# Fitting a nanobody to the strands of an FxLYD domain

A surface made of β-strands poses a mixed chemical problem. Greasy side chains lie beside polar and charged ones, and a binder must cover the first kind without stripping water from the others and offering nothing in return. This site, on an FxLYD domain-containing protein from Nitrosotalea, presented aromatic and aliphatic residues among serines, asparagines and charges.

The target sequence, possibly one domain of the protein: MPTFSFSNMTCTEGVGNVLLTGQFNNNDTFYSVIFLKMLIQDKNGNDLATGYGNISDIKPHESKIFHAITRFSGSFSSCTVQVDNVIPK

The starting binder, a 116-residue nanobody: QVQLQESGGGLVQAGGSLRLSCVASGRSISTDVVVWFRQAPGKERKFVAAIYKTRTKYAESVKGRFTISRDNAKNTVHLQMNSLKPEDTAVYYCHSEDNKRIVPYWGKGTQVTVSS

Predicted structure:
Amino acid sequence: MPTFSFSNMTCTEGVGNVLLTGQFNNNDTFYSVIFLKMLIQDKNGNDLATGYGNISDIKPHESKIFHAITRFSGSFSSCTVQVDNVIPK
Amino acid sequence: QVQLQESGGGLVQAGGSLRLSCVASGRSISTDVVVWFRQAPGKERKFVAAIYKTRTKYAESVKGRFTISRDNAKNTVHLQMNSLKPEDTAVYYCHSEDNKRIVPYWGKGTQVTVSS
Repeated sequence: MPTFSFSNMTCTEGVGNVLLTGQFNNNDTFYSVIFLKMLIQDKNGNDLATGYGNISDIKPHESKIFHAITRFSGSFSSCTVQVDNVIPK
Repeated sequence: QVQLQESGGGLVQAGGSLRLSCVASGRSISTDVVVWFRQAPGKERKFVAAIYKTRTKYAESVKGRFTISRDNAKNTVHLQMNSLKPEDTAVYYCHSEDNKRIVPYWGKGTQVTVSS
């Protein structure tokens, strides 16, 4: 079982930005903050922009809705997220 | 909705100090995760420092030189930048998010230029 997992993710294009919403699942200890890094790419796999979000006060075995956002205008093909850093306890 | 205004940038010689401010209006950011990022021309935006309640995190390149702090009475987060280096030259942005809000906000930033 992965330490962290993501589910139910949706990317939505707004005016001058892309918003990623999803569910973060914590299969580890308590964390005061989880810092998220978002990446959007075109259909050829080229990096277009990097975005950011965070989750606070997440307990063991807890799931929380998260948001990540990046400044970007134009077409994109994929929208992914990973944990960038954390503040434990 | 929240609005953020960065200020306190400027031109400073290497070894000098600057204090940046991120003033929020529209709602309290006292329970937000507030992050300072910086971006040099043609580079991606990079994490500098974050504060959540009394907890802080720093990029390794600024640890020991920069201090992030919160003044909840003024709805403001500060970044005290000491021992500045030319490598610290960038536009600095603050970003504030609580887990209940959908869209974080980005301002125009404040320019910091460190001359050698």

All structures and outcomes here were computed, so every verdict on binding is a prediction drawn from a modelled interface. Each trial was made on, and compared with, the best design so far, called the template. Numbering is sequential along each chain, not an antibody scheme, and residues belong to the binder unless assigned to the target.

## Arg101Trp

Arg101, in the CDR3 loop, only grazed the target's His67. Replacing it with tryptophan left predicted binding about the same, and the template stayed. Trp101 made a backbone hydrogen bond with that histidine, but Glu44 and Asn99 each lost a hydrogen bond, which may have offset the gain.

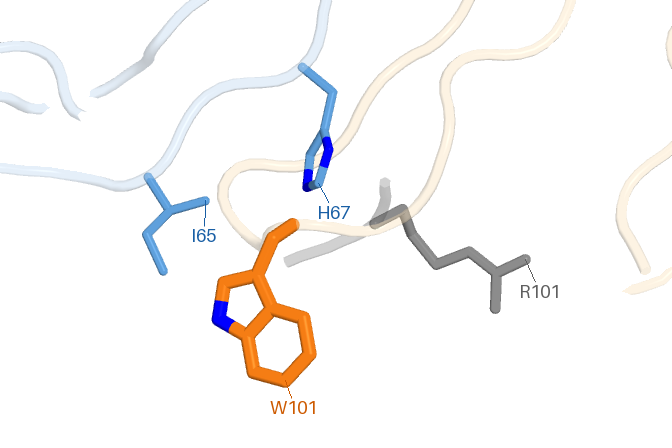
Arg101Trp near the target's Ile65 and His67, with the old binder laid onto the new pose; the old side chain is gray, the new one orange and the target blue. These views use one predicted model apiece and draw its polar contacts as dashes; the text follows the consensus of the predictions, so the two can differ.

## Ile102Leu

Next door, Ile102 rested against the target's Leu19 and His67. The leucine version ranked about level and was not kept. Moving the side chain's branch point preserved only the histidine contact. Elsewhere, Val33 gained packing while Glu97 and Asn99 lost bonds to the target's backbone, suggesting a roughly even trade.

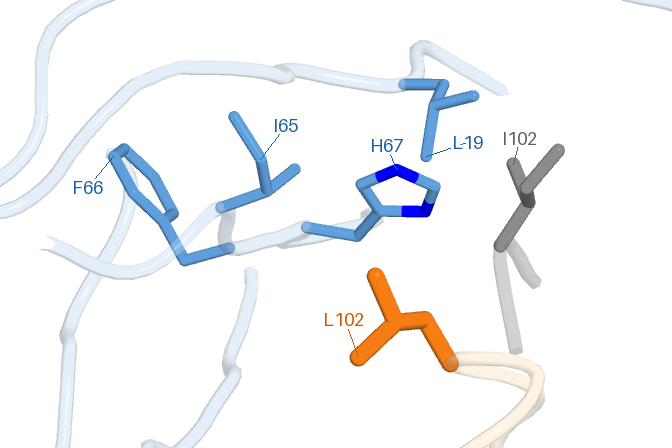
Ile102Leu beside the target's Leu19, Ile65, Phe66 and His67.

## Tyr52Phe + Arg55Pro

In CDR2, Tyr52 lay against the target's Ser32, Val33, Ser56 and Asp57, hydrogen-bonding to the aspartate. Arg55 touched the target's Ile87 and Lys89 and bonded to that lysine's backbone. The double replacement was predicted to weaken binding and was dropped.

Phenylalanine kept the ring's packing but had no hydroxyl to offer the aspartate. Proline, short and unable to donate a hydrogen bond, merely brushed the target. Either loss could have been responsible.

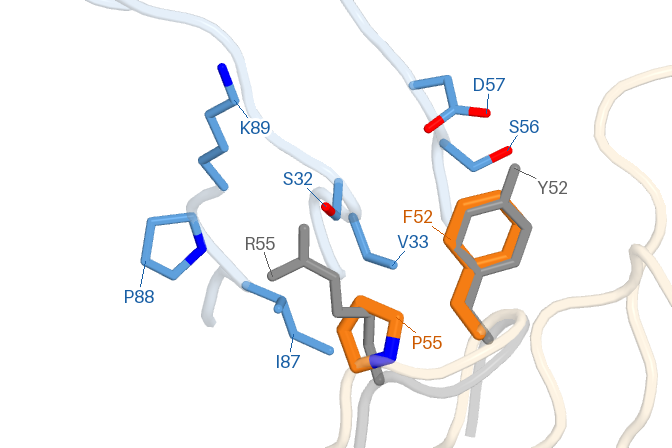
Tyr52Phe + Arg55Pro with the target's Ser32, Val33, Ser56, Asp57, Ile87, Pro88 and Lys89.

## Val33Ala + Tyr52Leu

The binder's Val33, in CDR1, met the target's own Val33 and Asn54, adjoining the patch under Tyr52. With both side chains made smaller, the design ranked far lower and was discarded. No reliable pose emerged. Removing bulk from both sides of the target's valine may have left too little to seat the binder, though the two effects could not be separated.

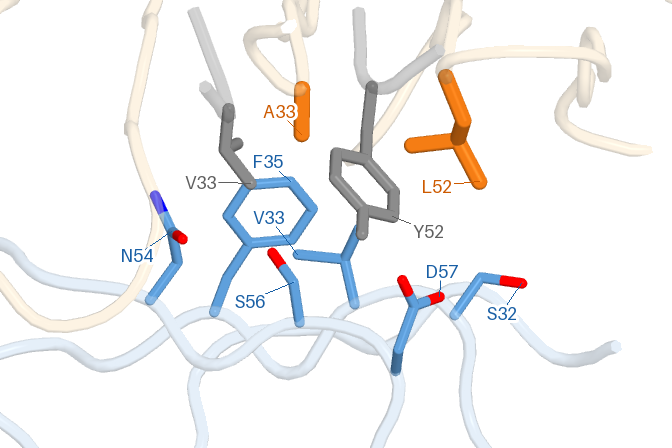
Val33Ala + Tyr52Leu with the target's Ser32, Val33, Phe35, Asn54, Ser56 and Asp57.

## Tyr52Glu

This trial changed only the tyrosine that packed on the target and bonded to its Asp57. The modelled interface deteriorated sharply, so the template stood. Again the binder could not be placed with confidence. Glutamate probably failed twice over, removing the flat ring and bringing a negative charge toward the aspartate.

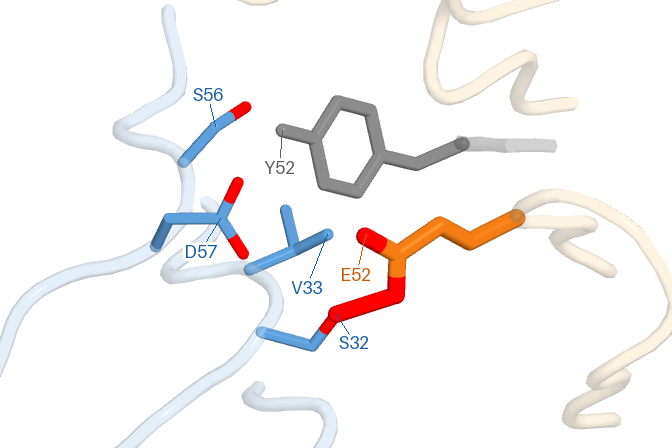
Tyr52Glu near the target's Ser32, Val33, Ser56 and Asp57.

## Arg55Lys + Pro104Asn

Arg55 reached the target's Ile87 and Lys89, while Pro104 in CDR3 sat on the target's Ile69. The pair was predicted to strengthen binding, and it became the template.

Lys55 kept the arginine's contacts and added packing and a hydrogen bond with the target's Ser32. Asn104 exchanged proline's packing for a hydrogen bond to the backbone of the target's Ile69. Val33 also gained contact with the target's Phe35, although Glu44 and Asn99 each lost a bond. Both new residues plausibly helped by finding polar partners, but neither was tested alone.

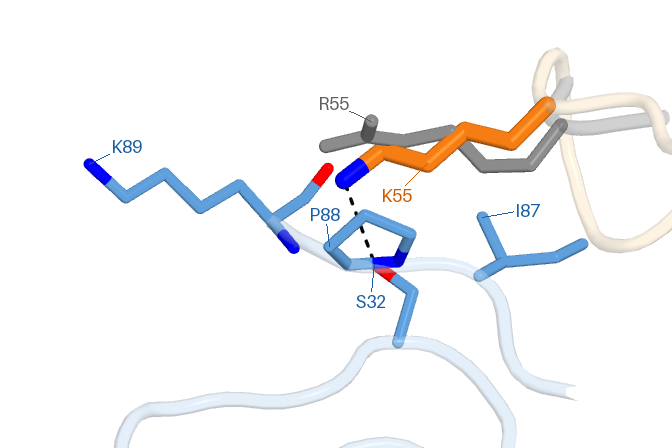
Arg55Lys with the target's Ser32, Ile87, Pro88 and Lys89.

## Asn99Asp

Asn99, in CDR3, hydrogen-bonded to the target's Ser56. The aspartate variant was predicted to bind more weakly and was set aside. Yet it bonded to both the side chain and backbone of that serine and formed a salt bridge with the target's Lys64. The contacts did not explain the result; perhaps pulling a carboxylate out of water cost more than they repaid.

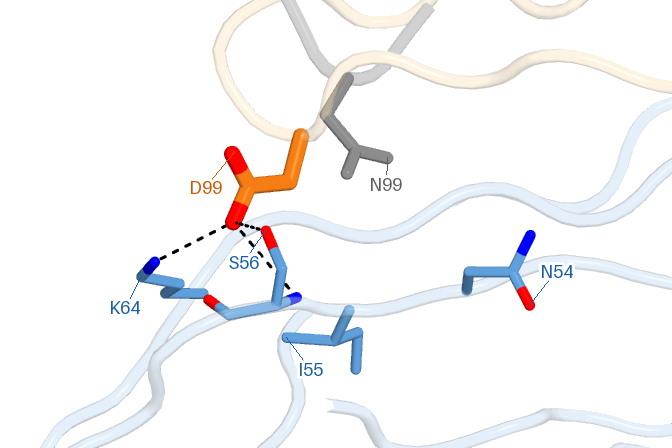
Asn99Asp with the target's Asn54, Ile55, Ser56 and Lys64.

## Val33Phe + Lys55His

Val33 now nestled among the target's Val33, Phe35 and Asn54, and Lys55 spanned the target's Ser32, Ile87 and Lys89. With rings at both positions, the modelled interaction got much weaker, and the template was retained. There was no trustworthy pose to inspect. Phenylalanine may have crowded a valine-sized space, or histidine may have lacked lysine's reach.

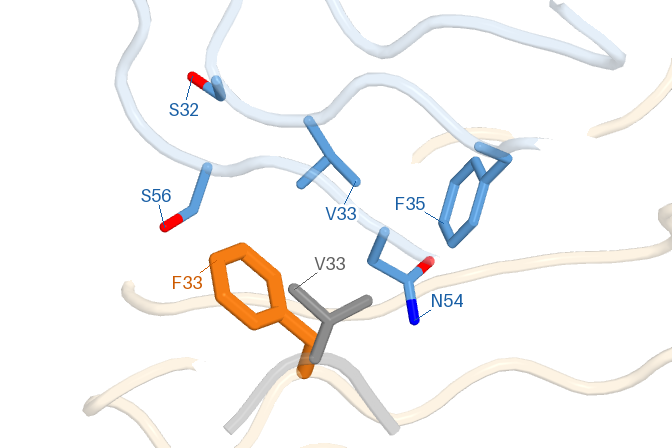
Val33Phe near the target's Ser32, Val33, Phe35, Asn54 and Ser56.

## Val33Thr + Asp98Asn

Here the same packed valine was replaced along with Asp98, a CDR3 residue that hardly touched the target's His67. The design ranked lower and went no further. Threonine kept all of valine's partners, while Asn98 made no lasting contact. A hydroxyl may have been unwelcome in that largely greasy spot, or the loop may have missed its aspartate.

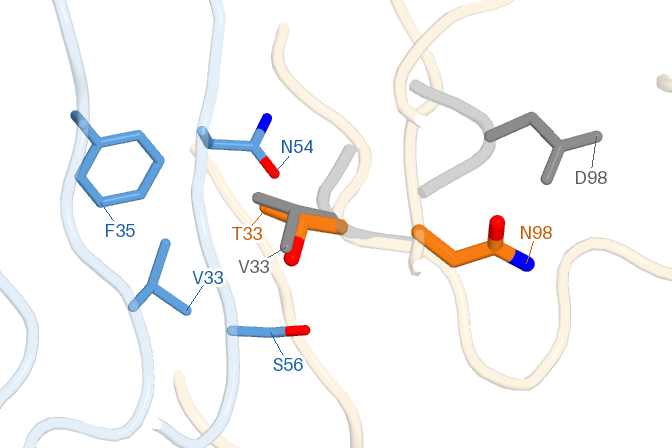
Val33Thr + Asp98Asn with the target's Val33, Phe35, Asn54 and Ser56.

## Asn99Arg

The template still had Asn99 bonded to the target's Ser56. With arginine there, the modelled interface improved, and the replacement was carried forward. Arg99 kept a bond to the serine and reached both the side chain and backbone of the target's Asn54. Asn104 also picked up the backbone of the target's Tyr52. A long side chain rich in hydrogen-bond donors seemed to suit this polar stretch better than either asparagine or aspartate.

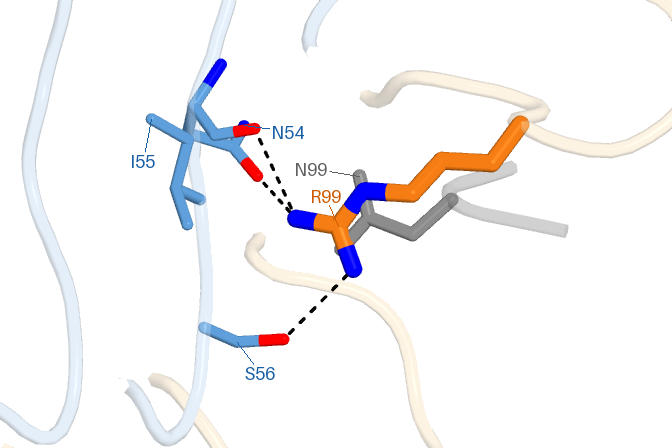
Asn99Arg with the target's Asn54, Ile55 and Ser56.

## Val34Met + Glu97Met

Val34 in CDR1 had no steady contact with the target, whereas Glu97 in CDR3 bonded to the backbone of the target's Asn54. Two methionines made no appreciable difference to predicted binding and were not adopted. Met34 stayed out of contact, and Met97 packed on the target's His67 and Ile69, apparently making up for the lost bond.

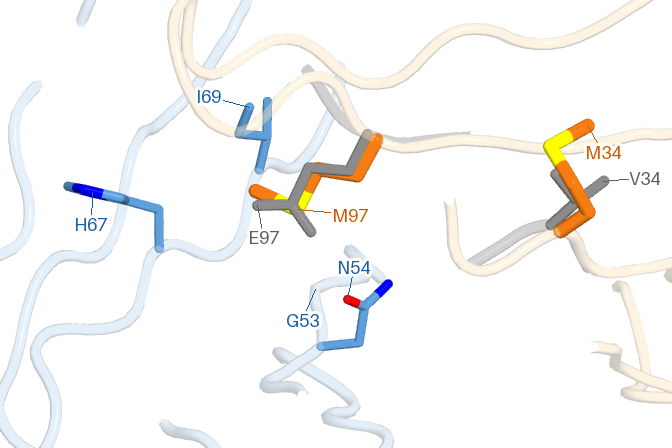
Val34Met + Glu97Met with the target's Gly53, Asn54, His67 and Ile69.

## Asp98Asn + Arg99Asp

Asp98 made no regular contact, while Arg99 bridged the target's Asn54 and Ser56. The combination was predicted to bind more weakly, leaving the template unchanged. Asn98 found no partner. Asp99 again engaged the target's Ser56 and Lys64 but missed Asn54, and Lys57, Ile102 and Asn104 all lost contacts. This agreed with aspartate's earlier showing, though Asn98 may have contributed.

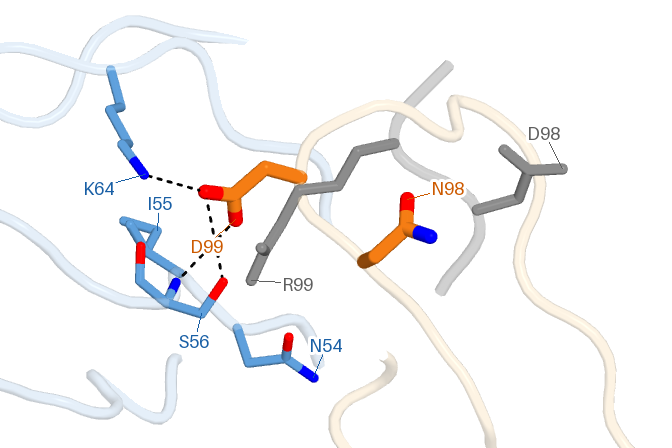
Asp98Asn + Arg99Asp near the target's Asn54, Ile55, Ser56 and Lys64, with the old binder laid onto the new pose.

## Tyr52Phe + Val103Gly

Tyr52 still held the target's Asp57 through its hydroxyl, and Val103 in CDR3 lightly touched the target's Ile69. This variant ranked far below the template and was rejected. Phe52 packed as before without the hydrogen bond, Gly103 had no steady contact, and Lys57 and Arg99 lost bonds to the target's backbone. A more flexible CDR3 may have compounded the missing hydroxyl.

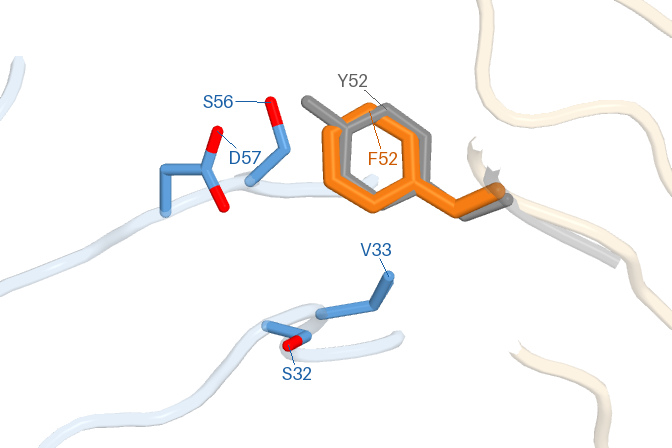
Tyr52Phe with the target's Ser32, Val33, Ser56 and Asp57.

## Tyr52Phe + Ile102Glu

The same tyrosine replacement was paired with one at Ile102, which covered the target's Leu19 and His67. Predicted binding weakened greatly, and neither change was kept. Glu102 retained only the histidine contact, and a charge was probably a poor match for the target's leucine. The bond to the target's Asp57 vanished again. Every design with Phe52 had fared worse, which implicated the hydroxyl without isolating it.

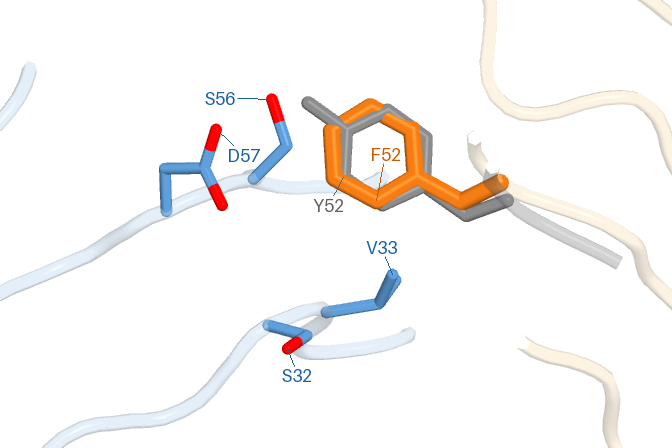
Tyr52Phe beside the target's Ser32, Val33, Ser56 and Asp57.

## Glu97Met

Glu97, bonded to the backbone of the target's Asn54, was now replaced alone. The modelled interaction was essentially unchanged, as was the template. Methionine again settled on the target's His67 and Ile69, while Asn104 gained a backbone bond and Arg99 lost one. Position 97 seemed able to use polar or greasy contacts about equally well.

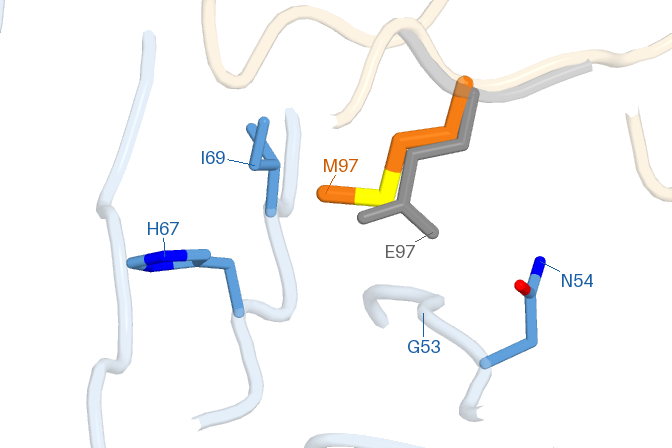
Glu97Met with the target's Gly53, Asn54, His67 and Ile69.

## Arg99Met

Arg99 supplied hydrogen bonds to the target's Asn54 and Ser56. Methionine was predicted to weaken binding, so arginine stayed. Met99 made no persistent contact, suggesting that length was of little use here without a polar tip.

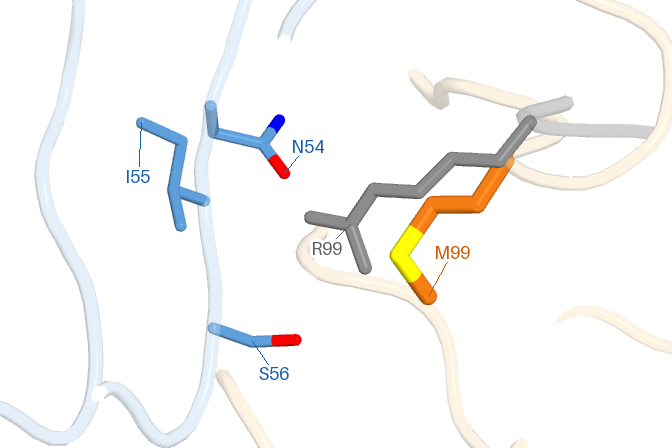
Arg99Met near the target's Asn54, Ile55 and Ser56.

## What this target wants

The best design carried Arg55Lys + Asn99Arg + Pro104Asn. It ranked far higher than the start, with a confidently modelled interface.

Its sequence: QVQLQESGGGLVQAGGSLRLSCVASGRSISTDVVVWFRQAPGKERKFVAAIYKTKTKYAESVKGRFTISRDNAKNTVHLQMNSLKPEDTAVYYCHSEDRKRIVNYWGKGTQVTVSS

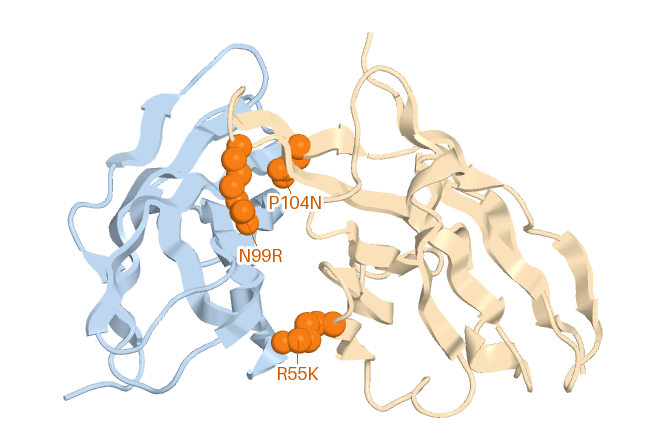
The final complex, with the target pale blue, the binder pale orange and side chains that differ from the start as orange spheres.

The predictions favored a packed hydrophobic patch with hydrogen-bond donors around it. Val33, Val35, Phe47 and Ala50 covered the target's Phe35, Phe37 and Trp106 met the target's Tyr52, and Ile102 covered the target's Leu19 and His67. Of these, only positions 33 and 102 were varied. Valine was favored at 33, though its alternatives always came with a second replacement, and isoleucine or leucine served at 102.

Position 52 appeared to need tyrosine, with a ring for packing and a hydroxyl for the target's Asp57, which also formed a salt bridge with Lys53. Arginine was the best residue tried at 99, where it bonded to the target's Asn54 and Ser56. Lys55 and Asn104 were favored as a pair, both making hydrogen bonds to the target's backbone. Positions 34, 97 and 101 tolerated the replacements tried.

The clearest things to avoid, by these predictions, were glutamate at 52 and aspartate or methionine at 99, even though the aspartate offered a salt bridge. Paired trials also cautioned against phenylalanine or leucine at 52, proline or histidine at 55, asparagine at 98, glutamate at 102 and glycine at 103.